Shaping a minibinder for ribose 5-phosphate isomerase B

How can a small helical protein hold a surface where greasy side chains lie among charged groups and exposed backbone? This site on bacterial ribose 5-phosphate isomerase B poses that problem: a binder must cover the nonpolar parts while leaving the polar ones with partners or access to water.

Target: MQASADSTDIKKLRVAIASDHAGFEQKTRLVAFLREQGLDVIDCGPEDDNRVDYPDFATKVAYAVVGGLADRGILVCGTGIGMAIAANKIAGIRAANVITPQMAALARQHNDANVVSVSGRFIDPDVNEQIVTTFLSTDFEGGRHSLRVEKIDALD

Starting binder, 68 residues: SEKEERRRRFKAKFEEMKKRILKRAKKNKKEAEKKLKRLKKFIKKNKDIDEIDANELIDLMIELARIR

Predicted structure:
């Protein structure tokens, strides 16, 4: 019997996270939150809240994921939209900009999203913690969704 | 300590491999990508990758992607 011996334990995940300046405060809180849960977190920056160009940091997380250094990516900017757009330009990334835990679950279950992007300005930190926890703990459903995910990857 | 010495040797080897990969990428991107695969395997086998080393590998992957 091997029901829970597989590597689905959230604490075994390696997570890459980045923000721009608008998301810096919430990224910092999320890093601490995830590390307190025992997760291995790669903070890709920035190190302060000085102005930066969000595509540069979305790219870092994207390459951490497609390069195999991280299992999942987390992006935080003002709305969450721009970093998701930027990450999706990197082949192999399926980034979902979400505003609720339910959207995070569906992005995993149906779309095999490997990056989640959230708003640092418009979503409360407690809700973002719930979004990220749900994203990291929800399995892809496979089945009929697998072929559609393959079609998404083929657009690269 | 022996742990500190092992980490120092790992970092020195990583920096040398990084230089070689970047040098090769200017001549032959396919060979550089091959060496990057070997580096990823080496890093995976050495589970003590700290955040700084991970970020340096990420920067290397980005730099390789910009060539061409």
């Amino acid at each position: 019997m091997q029901a829970s011996a597989d590597s689905t334990d959230i604490k075994k995940l390696r997570v890459a996270i980045a923000s721009d300046h608008a998301g810096f405060e919430q990224k910092t809180r999320l890093v601490a939150f995830l590390r307190e849960q025992g997760l291995d977190v790669i903070d890709c920056g920035p190190e302060d809240d000085n102005r930066v160009d969000y595509p540069d940091f979305a790219t870092k997380v994207a390459y951490a994921v497609v390069g195999g250094l991280a299992d999942r990516g987390i992006l935080v900017c003002g709305t969450g939209i721009g970093m998701a757009i930027a990450a999706n330009k990197i082949a192999g990334i399926r980034a979902a900009n979400v505003i609720t835990p339910q959207m995070a679950a569906l992005a995993r279950q149906h779309n095999d999203a490997n990056v989640v992007s959230v708003s640092g300005r418009f979503i409360d930190p407690d809700v973002n913690e719930q979004i990220v926890t749900t994203f990291l703990s929800t399995d892809f459903e496979g089945g009929r969704h697998s072929l559609r995910v393959e079609k998404i990857d083929a657009l690269d | 300590s022996e742990k500190e010495e092992r980490r120092r040797r790992f970092k020195a080897k990583f920096e040398e491999m990084k230089k070689r990969i970047l040098k090769r990428a200017k001549k032959n991107k396919k060979e550089a990508e091959k060496k990057l695969k070997r580096l990823k395997k080496f890093i995976k086998k050495n589970k003590d990758i700290d955040e700084i080393d991970a970020n340096e590998l990420i920067d290397l992957m980005i730099e390789l992607a910009r060539i061409r």

All structures and outcomes here are model predictions, untested by experiment. Each round mutates the incumbent, the best design so far, and mutations carry forward only when they improve on it.

Problem, round 1. Binder Asn55 hydrogen-bonds to the backbone of target Asp43, and binder Ile62, also in helix 3, rests against target Thr59, Lys60 and Tyr63. Does N55Y/I62H affect binding?

Solution. It seems to: predicted binding weakens greatly, and no reliable bound arrangement emerges. Tyrosine may be too bulky or histidine too polar, but their effects cannot be separated.

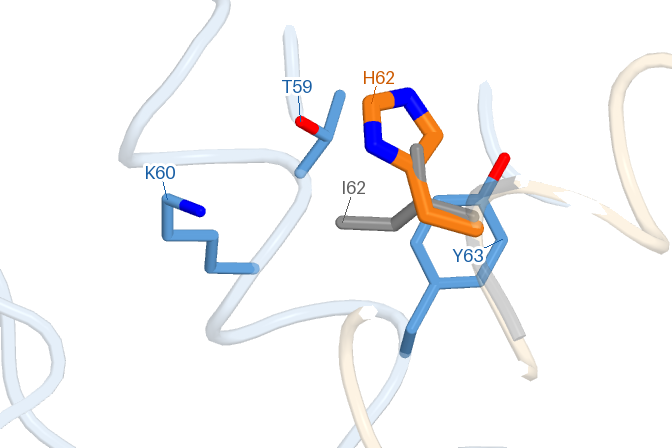
I62H, with the old side chain in gray, the new one in orange, and target Thr59, Lys60 and Tyr63 in blue. Here and below, any dashes link polar atoms that lie close in one sampled model; the text goes by what most predictions agree on, which may be fewer bonds.

Problem, round 2. Does I62L, replacing only that isoleucine against target Thr59, Lys60 and Tyr63, hurt or help?

Solution. It hurts, the model predicts. Leucine touches the same residues, but binder Glu51 loses its salt bridge to target Arg35. Since the two side chains are isomers, the branching pattern probably matters.

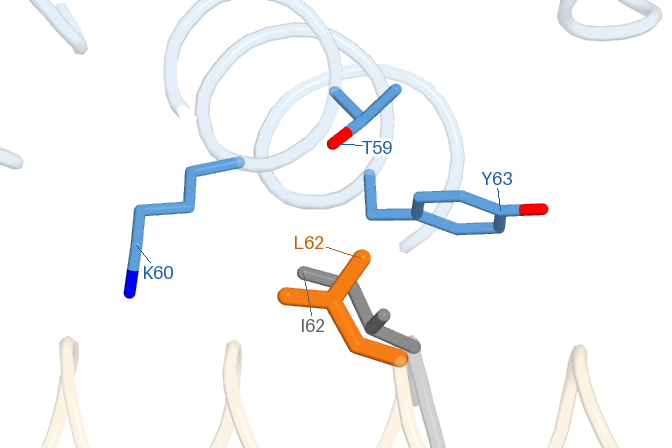
I62L beside target Thr59, Lys60 and Tyr63.

Problem, round 3. Binder Ala65, in helix 3, touches target Tyr63. Is A65M worse at binding than the incumbent?

Solution. Yes, it is predicted to be far worse. Methionine reaches target Val66 as well as Tyr63, but the binder shifts and its Glu51 salt bridge breaks. The longer side chain may not fit without displacing the helix.

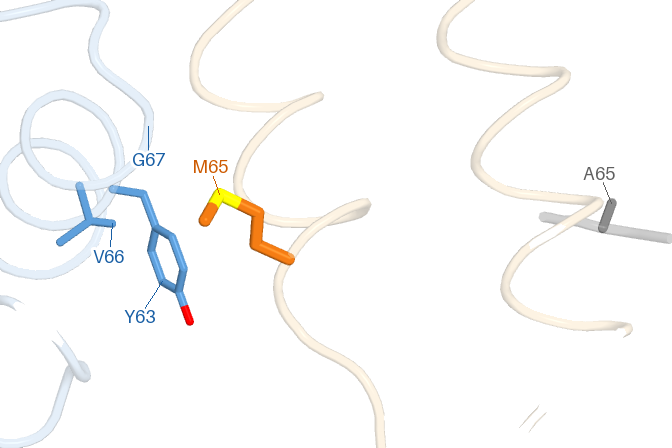
A65M near target Tyr63, Val66 and Gly67, with the old binder overlaid on the new pose.

Problem, round 4. Binder Ala54, in helix 3, contacts target Ile42. Could A54L give a tighter hold?

Solution. Yes, a tighter hold is predicted, and this becomes the incumbent. Leucine spans target Arg14, Ile42 and Leu69, probably covering nonpolar surface beyond alanine's reach. The binder also moves, bringing its Glu2 against target Lys12 and its Arg6 against target Arg14, despite the arginines' like charges.

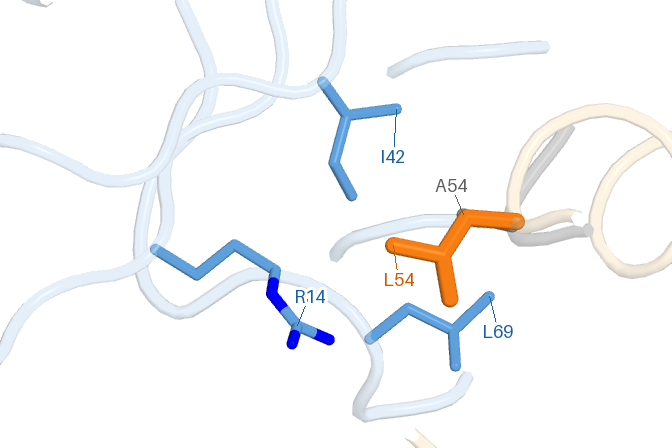
A54L among target Arg14, Ile42 and Leu69.

Problem, round 5. Binder Arg20, in helix 1, touches target Ala91, while binder Asn55 bonds to the backbone of target Asp43. Does R20W/N55E affect binding?

Solution. Apparently so: modelled binding weakens sharply, with no dependable pose. Glutamate's side chain cannot donate a hydrogen bond as asparagine's can, and may be repelled by target Asp43, though the bulky tryptophan could also be responsible.

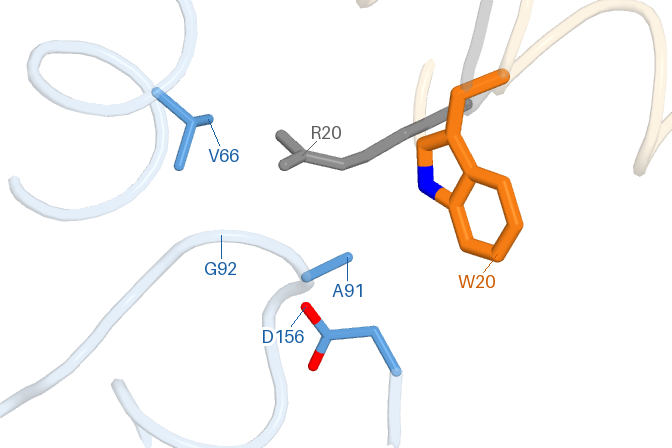
R20W with target Val66, Ala91, Gly92 and Asp156.

Problem, round 6. Binder Lys40, in helix 2, has no lasting target contact in the incumbent, and binder Met61, in helix 3, lies against target Gly67 and Leu69. Does K40V/M61F hurt or help?

Solution. It helps predicted binding, so both mutations join A54L in the incumbent. Phenylalanine keeps methionine's contacts and adds target Tyr63, while valine makes no steady contact and binder Leu54 lets go of target Leu69. Aromatic packing is a plausible reason, but neither mutation is tested alone.

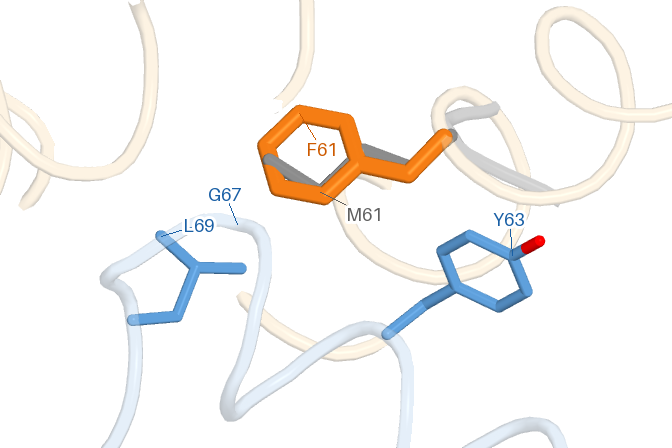
M61F beside target Tyr63, Gly67 and Leu69.

Problem, round 7. Binder Lys44, in helix 2, has no regular target partner, and binder Leu57, in helix 3, meets target Leu69. Does K44N/L57M bind worse than the incumbent?

Solution. Yes, far worse in the prediction. Asparagine hydrogen-bonds to target Arg14 and the Gly68 backbone, and methionine still meets target Leu69. However, the binder shifts and its Glu2 and Arg6 leave target Lys12, a loss that may outweigh the new bonds.

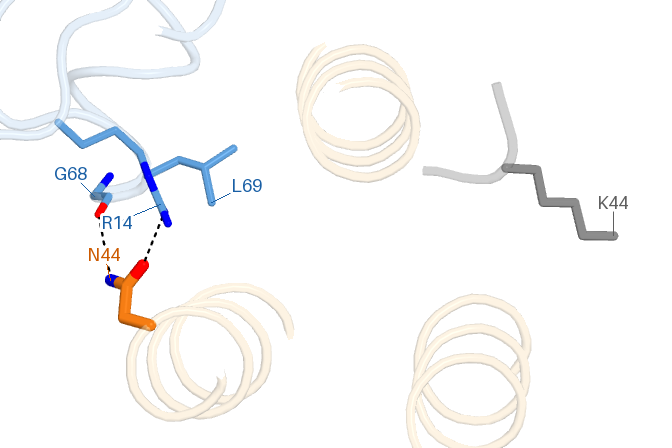
K44N near target Arg14, Gly68 and Leu69, with the old binder overlaid on the new pose.

Problem, round 8. In binder helix 1, Arg9 forms a salt bridge with target Asp71, and Met17 covers target Val66 and Gly67. Could R9K/M17E tighten the hold?

Solution. No, the computed hold is much looser. Neither new residue keeps a target contact, and the shifted binder leaves target Lys12. Lysine's shorter reach, or glutamate's charge beside a nonpolar patch, may be the cause.

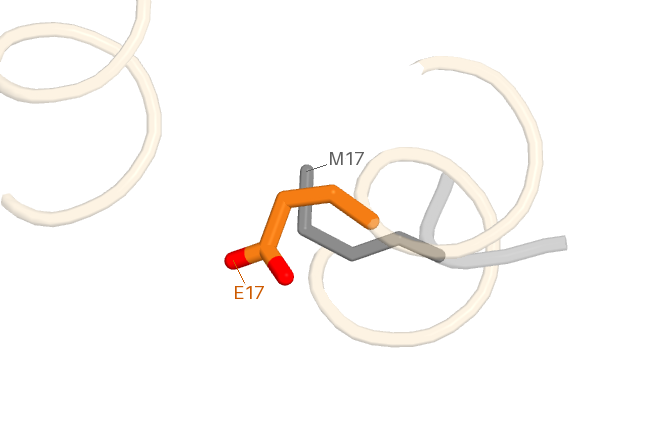
M17E, with the old binder overlaid on the new pose and no target residue close enough to draw.

Problem, round 9. Binder Lys44 makes no steady target contact. Does K44N alone affect binding?

Solution. It doesn't appear to: predicted binding is about the same, so the incumbent keeps lysine. Asparagine finds no steady partner this time. This suggests that round 7's loss comes from L57M, alone or in combination.

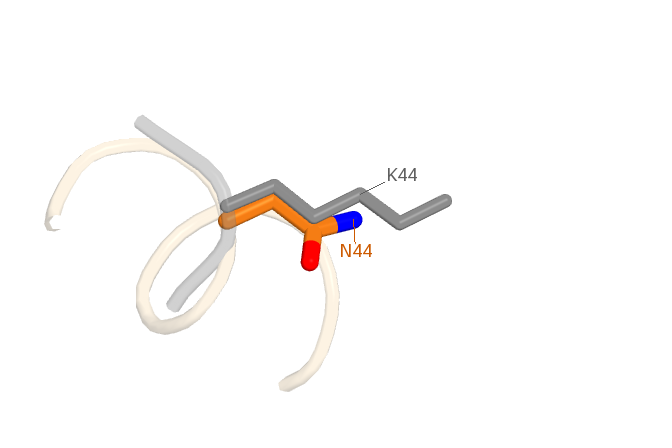
K44N, with no target residue close enough to draw.

Problem, round 10. Binder Glu16, in helix 1, has no persistent target contact. Does the charge reversal E16K hurt or help?

Solution. It hurts predicted binding badly. Lysine does not engage the target either, yet the binder moves and loses its contacts with target Lys12. Contacts at the mutated position do not explain this.

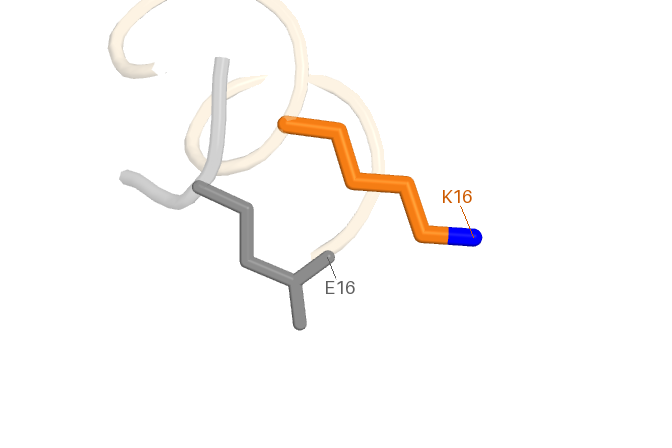
E16K, with the old binder overlaid on the new pose and no target residue in drawing range.

Problem, round 11. Binder Lys47 sits in a loop, without a stable target contact. Is K47P worse at binding than the incumbent?

Solution. Yes, it is modelled as far worse. Proline makes no steady contact, and the repositioned binder regains its Glu51 bridge to target Arg35 but releases target Lys12. Proline's restricted backbone may reshape the loop.

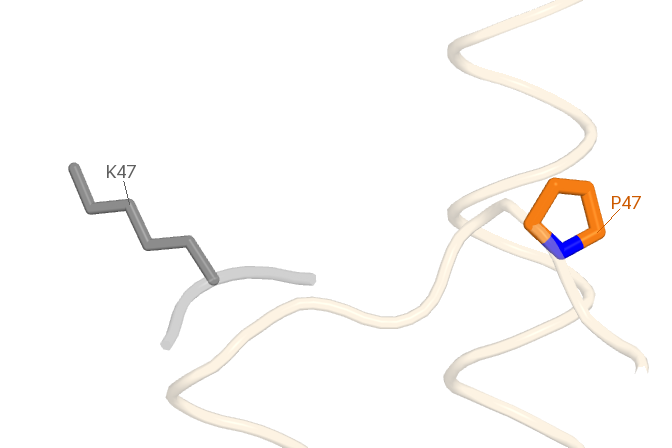
K47P, with the old binder overlaid on the new pose and no target residue near enough to show.

Problem, round 12. Binder Glu2 touches target Lys12. Binder Arg6 hydrogen-bonds to that lysine's backbone, lies against target Arg14 and forms a salt bridge with target Asp71. Could E2Q/R6G give a tighter hold?

Solution. No, a far looser one is expected. Both positions disengage, and as the binder shifts, its Arg9 leaves target Asp71 and its Phe10 leaves target Gly68 and Leu69. Losing arginine may unmoor helix 1, though the two mutations are not separated here.

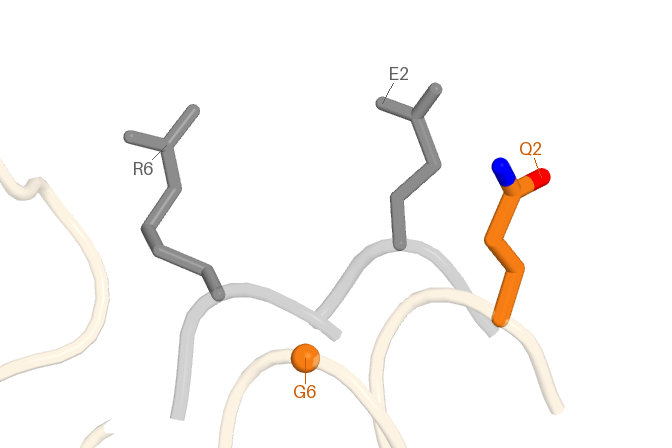
E2Q/R6G, with the old binder overlaid on the new pose and no target residue in drawing range.

Problem, round 13. Binder Asp50, in a loop, forms a salt bridge with target Arg14. Does D50E affect binding?

Solution. Seemingly not: the prediction is similar, and the incumbent stays. Glutamate only grazes target Arg14, suggesting that this bridge contributes little.

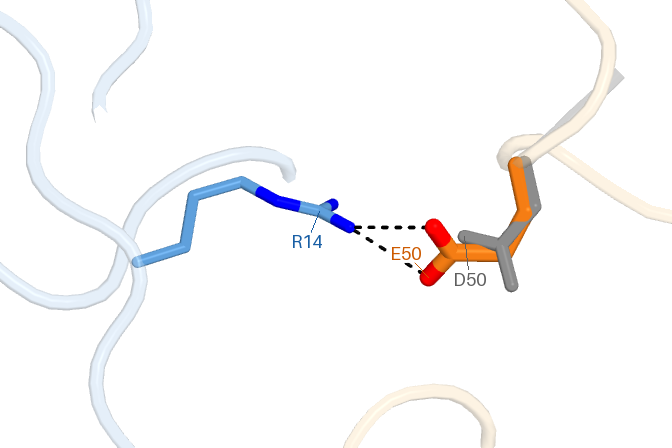
D50E beside target Arg14.

Problem, round 14. In binder helix 1, Lys13 touches target Gly68, and Met17 touches target Val66 and Gly67. Does K13Y/M17L hurt or help?

Solution. It hurts, and the predicted loss is large. Both replacements lose contact, and the binder slips away from target Lys12. Flexible, unbranched side chains may suit this glycine-rich stretch better, but either mutation could be responsible.

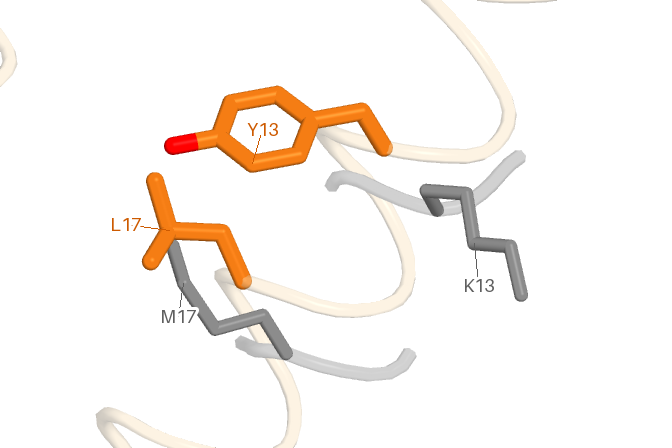
K13Y/M17L, with the old binder overlaid on the new pose and no target residue near enough to show.

Problem, round 15. Binder Arg6 engages target Lys12, Arg14 and Asp71. Does R6Q alone bind worse than the incumbent?

Solution. Yes, far worse by the model's account. Glutamine holds none of these partners, and binder Glu2, Arg9 and Phe10 also lose contacts as the pose changes. Arginine's reach and charge apparently anchor helix 1, even beside positively charged target Arg14.

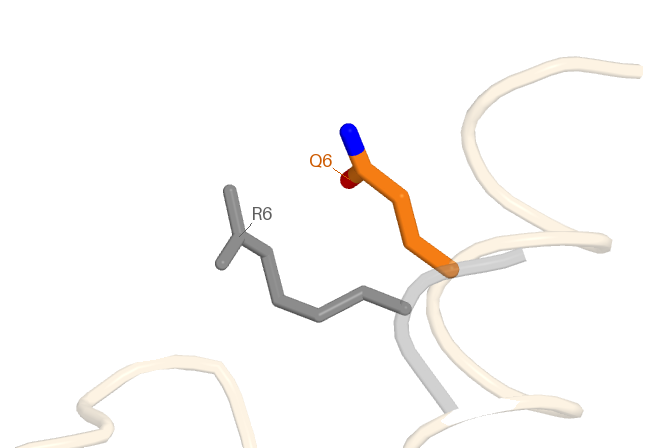
R6Q, with the old binder overlaid on the new pose and no target residue close enough to draw.

Problem, round 16. Binder Ile58, in helix 3, sits against target Lys60 and Ala64. Could I58L tighten the hold?

Solution. No, the predicted hold is much looser. Leucine keeps both neighbours, but binder Asn55 loses its bond to the target Asp43 backbone, and binder Arg6 no longer rests against target Arg14. Altered branching probably disturbs how the helix seats.

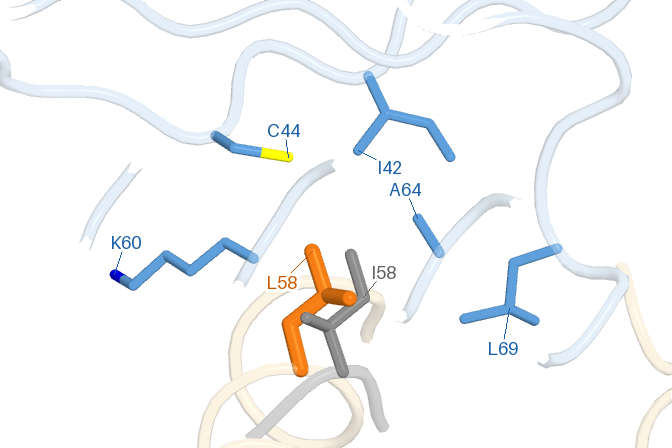
I58L among target Ile42, Cys44, Lys60, Ala64 and Leu69.

The best design overall carries K40V/A54L/M61F and is predicted, with a confidently modelled interface, to bind far better than the start.

Final binder: SEKEERRRRFKAKFEEMKKRILKRAKKNKKEAEKKLKRLVKFIKKNKDIDEIDLNELIDLFIELARIR

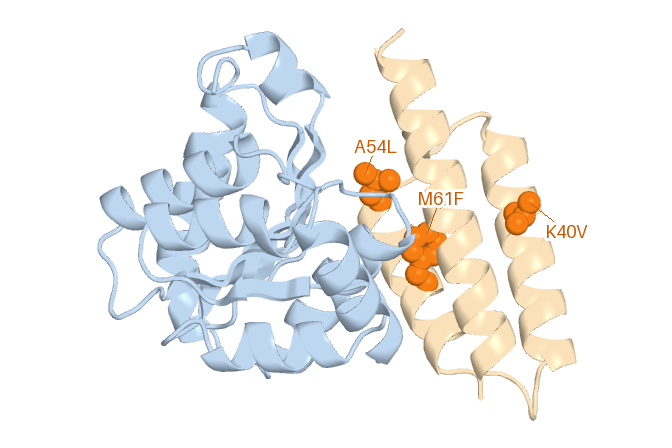
The final complex, with the target in pale blue, the binder in pale orange and the K40V/A54L/M61F side chains as orange spheres.

What does this target want? The predictions favor a closely fitted nonpolar face on binder helix 3: leucine at 54 against target Arg14 and Ile42, isoleucine at 58 and 62 around target Lys60, and a small alanine at 65. Phenylalanine at binder position 61, introduced with valine at 40, and leucine at 57 also appear suitable. Binder Asn55 supplies a hydrogen bond to the target backbone, though its importance is never isolated.

On binder helix 1, the predictions favor arginine at 6, facing target Lys12 and Asp71. Paired mutations also support, less directly, keeping binder Arg9, Lys13 and Met17. The predictions argue against leucine at binder positions 58 and 62, methionine at 65, lysine at 16 and proline at 47, and against gaining contacts elsewhere at the cost of pulling helix 1 off the target.